# An antibody Fv against the SH3-like domain of an actinomycete protein

The target is a histone acetyltransferase Rv0428c-like SH3 domain-containing protein from Actinomycetes, of which this sequence may be one domain.

Target sequence: MQTPGELLATLPLGTRVVVRHRISGGFTDSLGDLMSLDASTCTVRTRRGDDVVRLDDVTAAKTVPPAPPRRAPRRRPTGDGPDR

The site combines a strand surface, including V18, R20, F27 to L31 and A60 to K62, with a positively charged stretch from R45 through the loop bearing R47 and R48.

Starting Fv: VH: EVQLVESGGGLVQPGGSLRLSCAASGFTFRTYYMNWVRQAPGKGLEWVGEIIKTVKGTTTHYAESVKGRFTISRDDSKNSLYLQMNSLKTEDTAVYYCARPGPSKSSSGGGDDDEDPWGQGTTVTVSS VL: DIVMTQTPLSLSVTPGQPASISCKSSQSLSVWGLNIYLNWVLQKPGQSPQRLIYEASNRASGVPDRFSGSGSGTDFTLKISRVEAEDVGVYYCMQDYEVLTFGQGTKLEIK

Folding the sequences together gives this model.
């Protein structure tokens, strides 16, 4: 049996992860790049800033693959709205 | 207090170049993804690109409409974000905003609440 | 890229009446369902954009409680229970799961 903290310890830094952890009033998920890990905490750099997470609060973790690479454009850009 | 202040806009001819700056304050700039967003006159908001620094180094992504012509950079020691625009076209005419992504429910304290992450914009006009 | 599709693109509303704006994403804006990477942004005439709603349903500071957001997965809704004159402007849904992408905007007008 591998704890979520043990799983995180096996990952290269820079791996994209999602980490579920306890917070006041419930749980949240931190989605981003694993920046650091020590005996008591890990840091996940999310698009919304760094989350410093106590490993004792972690209830689940997994890797998240990068977004699929973009293929050829579906239409020519004209500068009209952002649905590209 | 989160503040983002864009500057460097102006009038430029097609084919020209211009460099925009964004001064950031009130948050730990170096840990955030930063974005450029633009709005052409009478049009909607359009994402231009993002930049982040991780353990893997600096990563940028661009909208297809600007890829190869625009370059985003940052200077974390000056809390500054930049947009170098080359080979400008009339369709690049817009107000340009720098933006920080919004807050999340996180165990990290501090400024990840509901502060508005938008600057006031700087206007770029590309015209002959 | 994640495509955001708003409906309607234009909305004319009598003051005091409700309004509803739909936004659909081309993929789920959550991994495990707790954090939802969907925002609503209002741009009033002549102003910079301002955030109204984050994580699908949380009002930003200073946003009146007549604004509410809902939805999960790929389907999201912004509701205004009683439209006021100050609510005119263009409403955008925006995802921040992967880069930022915006819906086309919904122009809200009075009458």
């Amino acid at each position: 049996m591998q704890t979520p903290g043990e799983l995180l310890a096996t990952l290269p830094l820079g791996t994209r992860v999602v980490v579920r952890h306890r917070i006041s009033g419930g749980f949240t998920d931190s989605l981003g790049d694993l920046m650091s890990l020590d005996a008591s905490t890990c840091t996940v750099r999310t698009r919304r800033g760094d989350d410093v997470v106590r490993l004792d609060d972690v209830t689940a973790a997994k890797t998240v693959p990068p977004a699929p690479p973009r293929r050829a454009p579906r239409r020519r850009p004209t500068g009209d709205g952002p649905d590209r | 207090e989160v503040q983002l202040v864009e500057s460097g806009g102006g009038l430029v001819q097609p084919g020209g170049s211009l460099r925009l700056s964004c001064a950031a304050s009130g948050f730990t700039f170096r840990t955030y993804y930063m974005n450029w967003v633009r709005q052409a006159p009478g049009k909607g908001l359009e994402w231009v690109g993002e930049i982040i620094k991780t353990v893997k180094g600096t990563t940028t992504h661009y909208a297809e409409s600007v890829k190869g012509r625009f370059t985003i950079s940052r200077d974390d020691s000056k809390n500054s974000l930049y947009l170098q625009m080359n080979s400008l076209k009339t369709e690049d005419t817009a107000v340009y905003y720098c933006a920080r992504p919004g807050p999340s429910k996180s165990s990290s304290g501090g400024g990840d609440d509901d502060e508005d992450p938008w600057g006031q914009g700087t206007t770029v006009t590309v015209s002959s | 890229d994640i495509v955001m599709t708003q409906t309607p693109l234009s909305l004319s509303v009598t003051p005091g009446q409700p309004a509803s704006i739909s936004c659909k994403s081309s993929q789920s804006l959550s991994v495990w369902g707790l954090n939802i990477y969907l925002n609503w942004v209002l741009q009033k005439p002549g102003q910079s954009p301002q955030r109204l709603i984050y994580e699908a349903s949380n009002r930003a500071s200073g946003v009146p409680d007549r604004f509410s957001g809902s939805g999960s997965g790929t389907d999201f809704t912004l509701k205004i229970s009683r439209v006021e004159a100050e609510d005119v402007g263009v409403y955008y849904c925006m995802q921040d799961y992967e880069v930022l992408t915006f819906g086309q905007g919904t122009k809200l007008e009075i009458k």

Binder residues are marked HC (heavy chain) or LC (light chain), and unmarked residues belong to the target. Numbering is sequential along each chain. All structures and effects on binding described here come from computation, not experiment. Each round mutates the working design, meaning the best so far.

## The light-chain loops and their heavy-chain partners

Round 1 makes LC V99->F, and predicted binding is about unchanged. Valine at this CDR-L3 position only grazes target R47, and the larger ring does no more. The starting design stays in place.

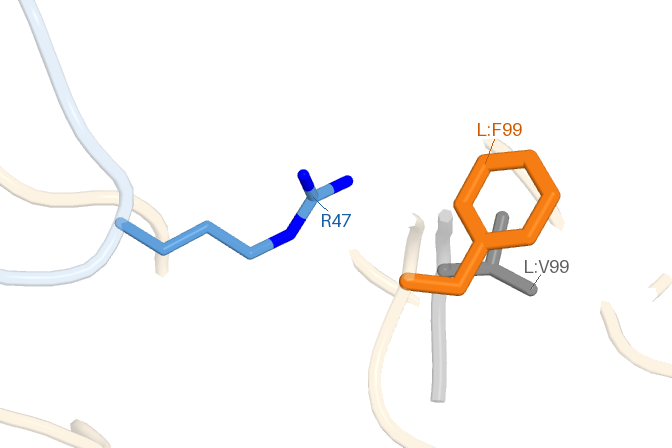
LC V99->F beside target R47, with the old side chain gray, the new one orange and the target blue. These views use one predicted model apiece and draw its polar contacts as dashes; only those that persist from model to model count as bonds in the text.

Round 2 pairs HC K53->H with LC N35->D, giving a better predicted binder. HC H53 keeps the backbone hydrogen bond to R45. LC D35 still rests on D29 but gives up asparagine's hydrogen bonds to T28 and the D29 backbone, while HC K105 comes to lie against T28. Both mutations make the binder less positive, which may suit an arginine-rich site, though neither can be credited alone. Both enter the working design.

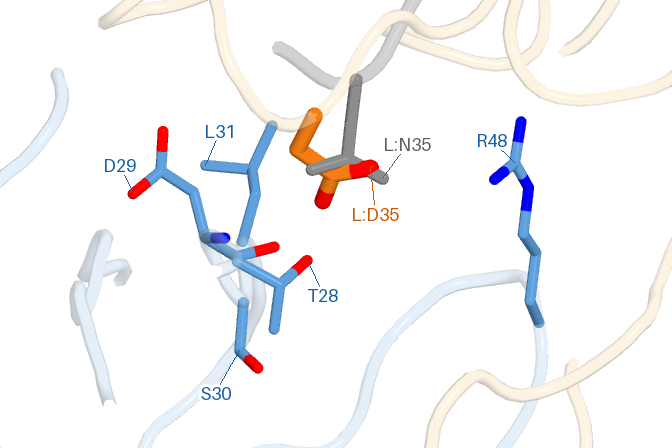
LC N35->D with target T28, D29, S30, L31 and R48.

Round 3 combines HC Y33->F with LC L34->P, LC D35->N and LC I36->T. By the model, this variant is far less likely to bind, and it is dropped. It has no reliable pose, so only the old contacts can guide us. HC Y33 lies against T46 and R47, while LC L34 covers R20 and F27 to D29, with a backbone hydrogen bond to D29. Proline lacks an amide hydrogen and could distort this part of CDR-L1, but the other mutations may contribute.

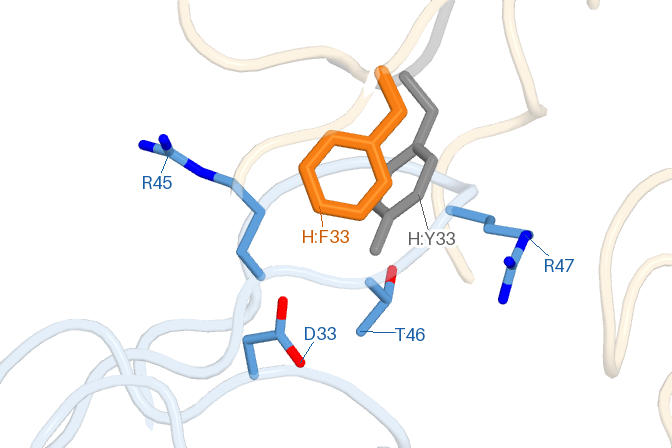
HC Y33->F, laid onto the earlier pose, with target D33, R45, T46 and R47.

Round 4 tries HC K56->L, LC Y37->I, LC N39->D and LC E98->V, yielding a poorer predicted binder. HC L56 stays on G14, and LC residue 98 moves from A67 to P68. LC D39 gains a salt bridge to R48, but LC E55 loses its own, and LC I37 hardly reaches L31 and R48, which the tyrosine covers. The new charge pair may simply replace an old one while aromatic packing is lost. None of these is kept.

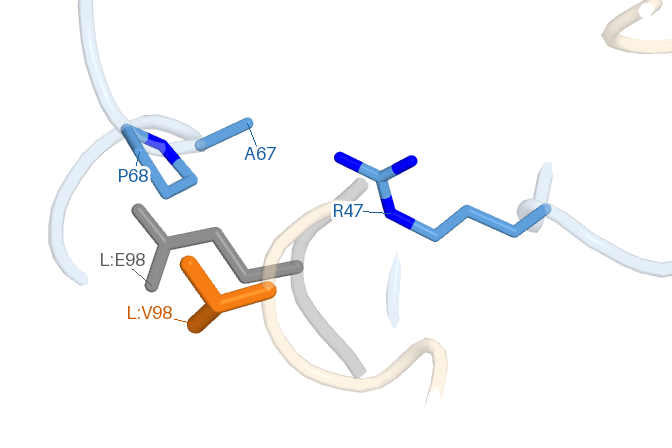
LC E98->V with target R47, A67 and P68.

Round 5 introduces HC P101->E and LC L34->E, and the variant is about as likely to bind, by the model. HC E101 settles against R47 and R48, and LC E34 keeps leucine's neighbours while adding a salt bridge to R20. However, LC W32 loses its backbone hydrogen bond to R20, and LC D35 sits near the like charge of D29. Gains and losses plausibly cancel, and the working design is unchanged.

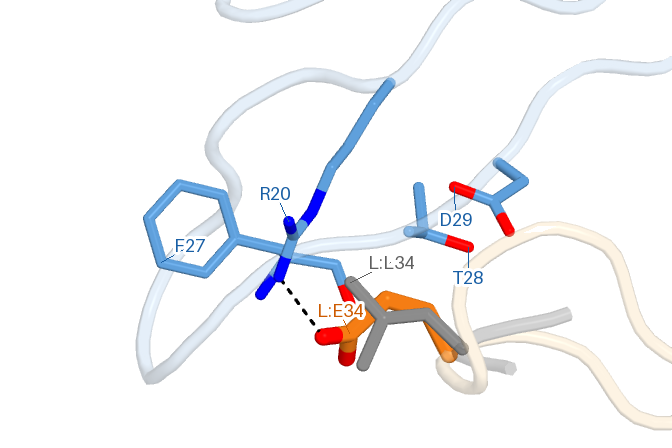
LC L34->E with target R20, F27, T28 and D29.

Round 6 makes LC Y97->L alone, and the result is a better predicted binder. Tyrosine's packing on L31 gives way to a backbone hydrogen bond with R47, and HC P101 now meets R48. LC V31 and LC E98 lose touch with V18 and A67, respectively. The smaller side chain may let the binder seat more closely on the arginine loop. LC L97 is carried forward.

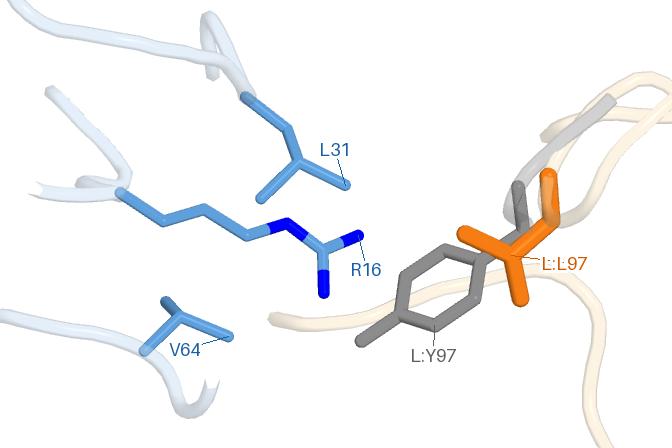
LC Y97->L with target R16, L31 and V64.

## The strand surface under CDR-L1

Round 7 tests LC D35->P, which makes a far poorer predicted binder. Aspartate lies against D29, whereas the proline variant cannot be placed with confidence. Here the proline alone is responsible, probably because its ring forces a backbone shape that CDR-L1 cannot use against the strand. LC D35 stays.

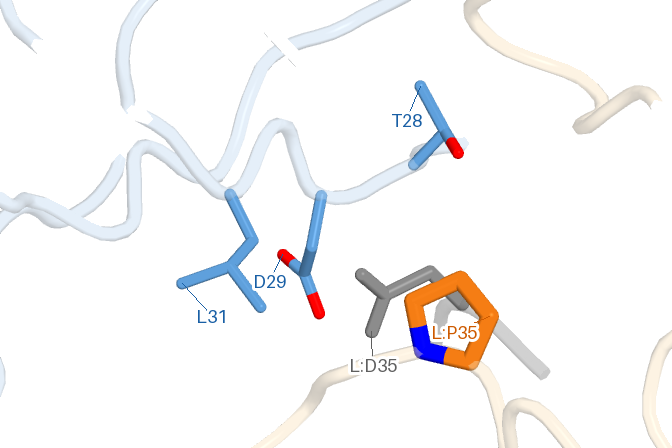
LC D35->P with target T28, D29 and L31.

Round 8 brings together HC I52->W, LC W32->Y, LC L34->R and LC I36->E. The model finds the variant much less likely to bind and offers no dependable pose. In the working design, LC W32 spans V18, R20, D29 and A60 to K62, HC I52 touches R45, and LC I36 has a backbone hydrogen bond to R48. A smaller ring on the strands, an arginine beside R20 or extra bulk at R45 could each do harm. The set is discarded.

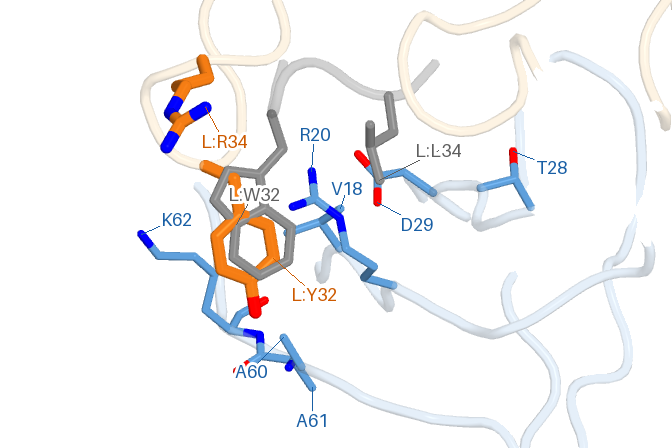
LC W32->Y and LC L34->R with target V18, R20, T28, D29, A60, A61 and K62.

Round 9, with HC S104->E and LC L34->F, produces a much poorer predicted binder. LC F34 keeps R20, F27 and D29 but loses T28, and HC P101 leaves R48. HC E104 only skims R48, much as serine does. Since HC K105 and LC D35 gain hydrogen bonds to T28, the contacts do not explain so large a fall. Neither mutation is kept.

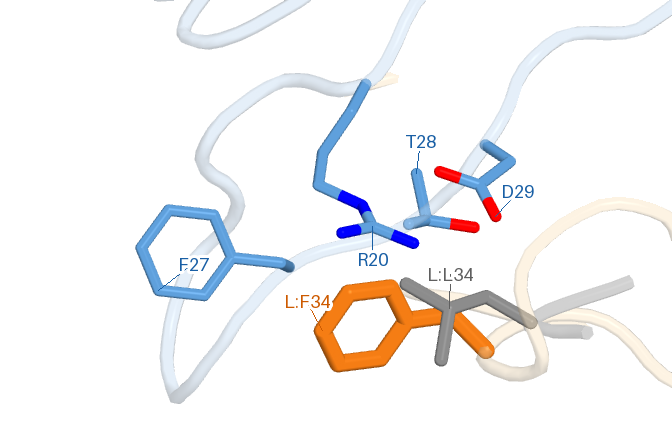
LC L34->F with target R20, F27, T28 and D29.

## The heavy-chain loops, CDR-L3 and the arginine loop

Round 10 applies HC Y33->H, HC P101->D, HC K105->P and LC D35->N. Binding is far less likely, by the model, and the variant is set aside. The old side chains touch T46 and R47 (HC Y33), R47 and R48 (HC P101), T28 (HC K105) and D29 (LC D35). Removing one proline and adding another may reshape CDR-H3, but there is no trustworthy pose to check this against.

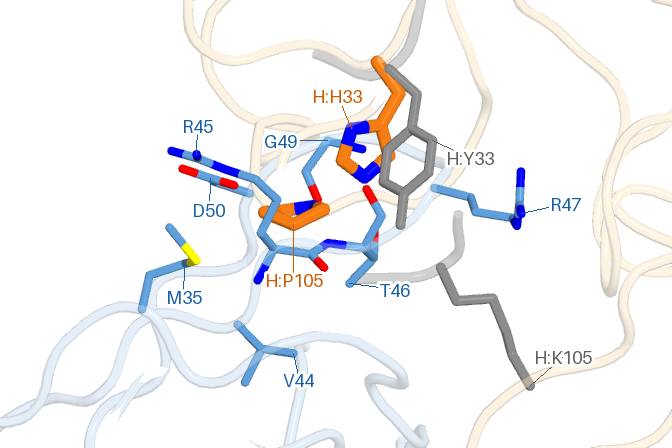
HC K105->P and HC Y33->H, laid onto the earlier pose, with target M35, V44 to R47, G49 and D50.

Round 11 couples HC V55->N with LC D35->T and gives a poorer predicted binder. HC N55 still meets L13 and M35, but now sets a polar amide on that hydrophobic patch, a plausible cost. LC T35 hydrogen-bonds to T28 and the D29 backbone, while HC P101 slips off R48. Added hydrogen bonds do not guarantee improvement, and the working design stands.

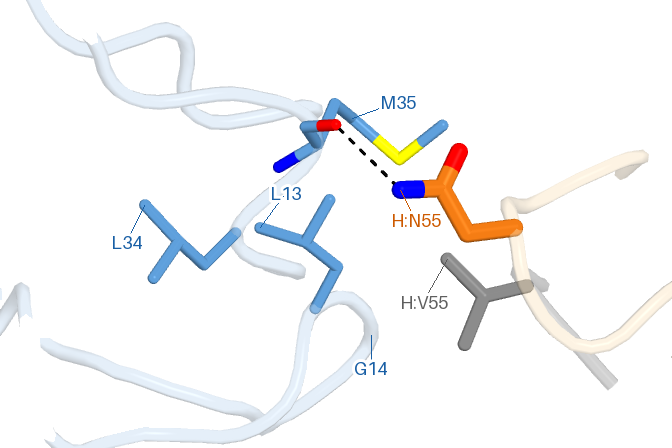
HC V55->N with target L13, G14, L34 and M35.

Round 12 makes LC V99->P, leaving predicted binding about level. Proline presses on R47, which valine only brushes, and reaches R70 with both packing and a backbone hydrogen bond. Framework residues HC E64 and LC D1 also meet the target's proline-rich tail. These outlying contacts apparently add little, and the mutation is not adopted here.

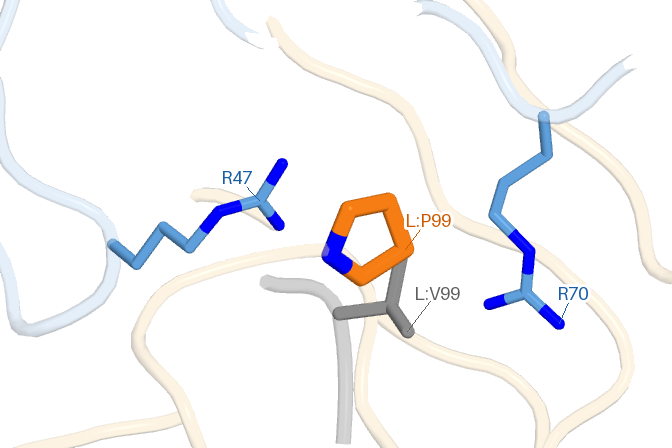
LC V99->P with target R47 and R70.

Round 13 joins HC Y33->N to HC I52->L, and the variant is a far poorer predicted binder. HC N33 keeps R47 but loses T46, and HC L52 has no stable contact where isoleucine touches R45. The pose shifts, and HC T31 and HC H53 lose their backbone hydrogen bonds to R45. This suggests that one or both replaced side chains help hold the heavy chain against that stretch. Both mutations are dropped.

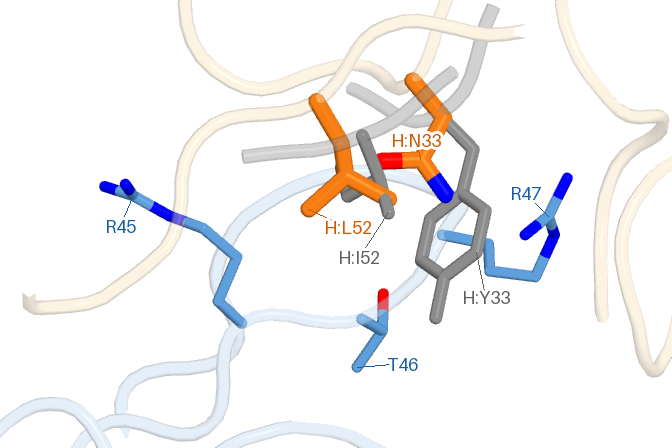
HC Y33->N and HC I52->L with target R45, T46 and R47.

Round 14 combines HC I52->V, HC G109->S, LC I36->Y and LC V99->P. This variant is more likely to bind, by the model. HC V52, beta-branched like isoleucine, stays on R45, and LC P99 lies against R47. LC Y36 gives up the backbone hydrogen bond to R48, and HC residue 109 has no lasting contact in either form. HC K105 and LC D35 gain hydrogen bonds to T28, while LC L34 loses its bond to D29. No single mutation can take the credit, and LC P99 alone is neutral in round 12. All four join the working design.

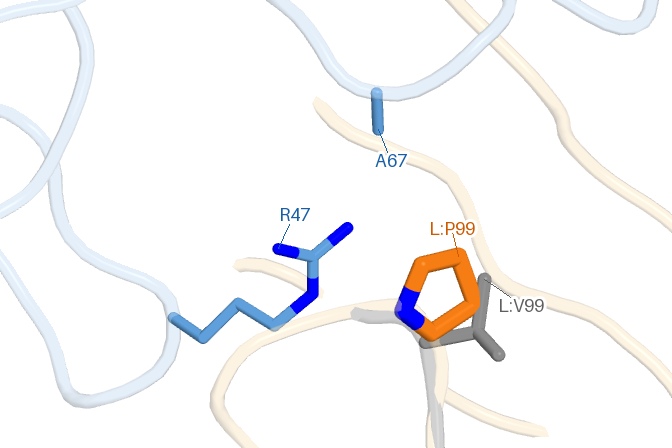
LC V99->P with target R47 and A67, the old binder laid onto the new pose.

Round 15 tries LC D96->Q with LC P99->D, making a poorer predicted binder. LC Q96 still touches R48 but cannot form aspartate's salt bridge. LC D99 leaves R47 for a salt bridge with R70, and the pose moves. A charge pair on the tail seems a weak substitute for one on the central loop, so far as a double mutation can tell us. Neither is retained.

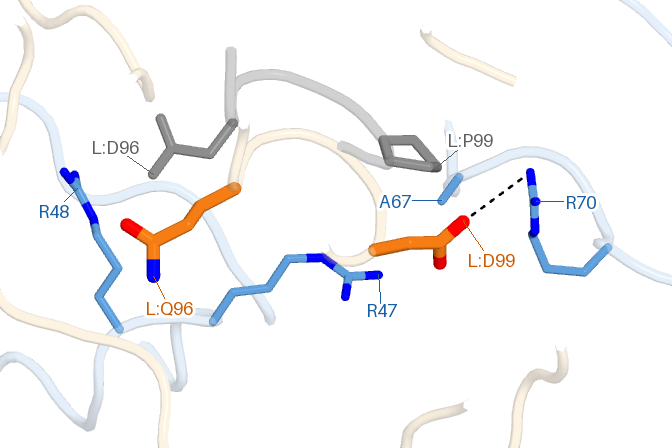
LC P99->D and LC D96->Q with target R47, R48, A67 and R70.

Round 16 makes HC Y33->F and HC P103->G, and the model rates the variant less likely to bind. HC F33 preserves the packing on T46 and R47, and HC residue 103 scarcely meets R48 either way. Nearby, HC S104 and HC K105 lose backbone hydrogen bonds to R48 and D51, respectively. Glycine may loosen CDR-H3, though the missing tyrosine hydroxyl could also matter. The working design is unchanged.

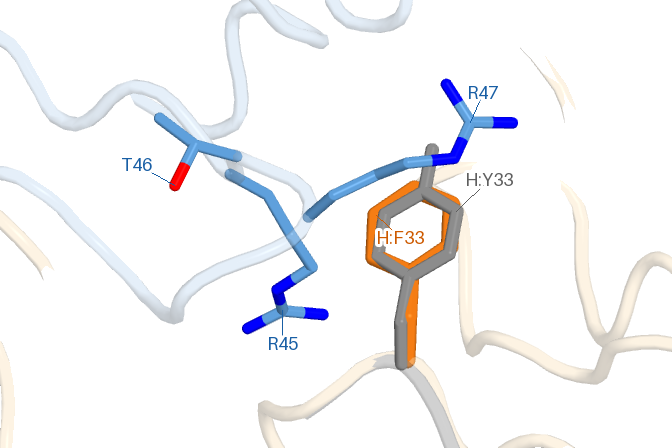
HC Y33->F with target R45, T46 and R47.

## The whole interface

The best design comes from round 14 and carries HC I52->V, HC K53->H, HC G109->S, LC N35->D, LC I36->Y, LC Y97->L and LC V99->P. It is a far better predicted binder than the start, and its interface is modelled with moderate confidence.

Final Fv: VH: EVQLVESGGGLVQPGGSLRLSCAASGFTFRTYYMNWVRQAPGKGLEWVGEIVHTVKGTTTHYAESVKGRFTISRDDSKNSLYLQMNSLKTEDTAVYYCARPGPSKSSSSGGDDDEDPWGQGTTVTVSS VL: DIVMTQTPLSLSVTPGQPASISCKSSQSLSVWGLDYYLNWVLQKPGQSPQRLIYEASNRASGVPDRFSGSGSGTDFTLKISRVEAEDVGVYYCMQDLEPLTFGQGTKLEIK

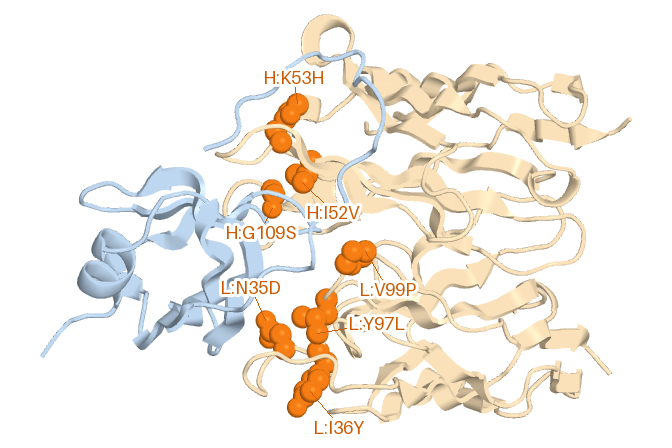
The final complex, with the target pale blue, the binder pale orange and side chains that differ from the start as orange spheres.

On the strands, the predictions favor broad hydrophobic cover from LC V31, LC W32 and LC L34, with a small polar residue such as LC D35 beside T28. Around the arginine loop they favor acidic partners (HC E50 for R47, LC E55 and LC D96 for R48), flanked by the rings of HC Y33 and LC Y37. Leucine is preferred to tyrosine at LC 97, while LC 99 tolerates valine, phenylalanine or proline. On the heavy chain, the favored designs keep a beta-branched residue at HC 52 against R45, a hydrophobic HC V55 on L13 and M35, and the prolines of CDR-H3.

The clearest thing to avoid is proline at LC 35. With less certainty, because the mutations come in groups, the predictions also disfavor proline or bulkier residues at LC 34, replacing those tyrosines at HC 33 and LC 37, and trading a salt bridge with R48 for contacts on the tail.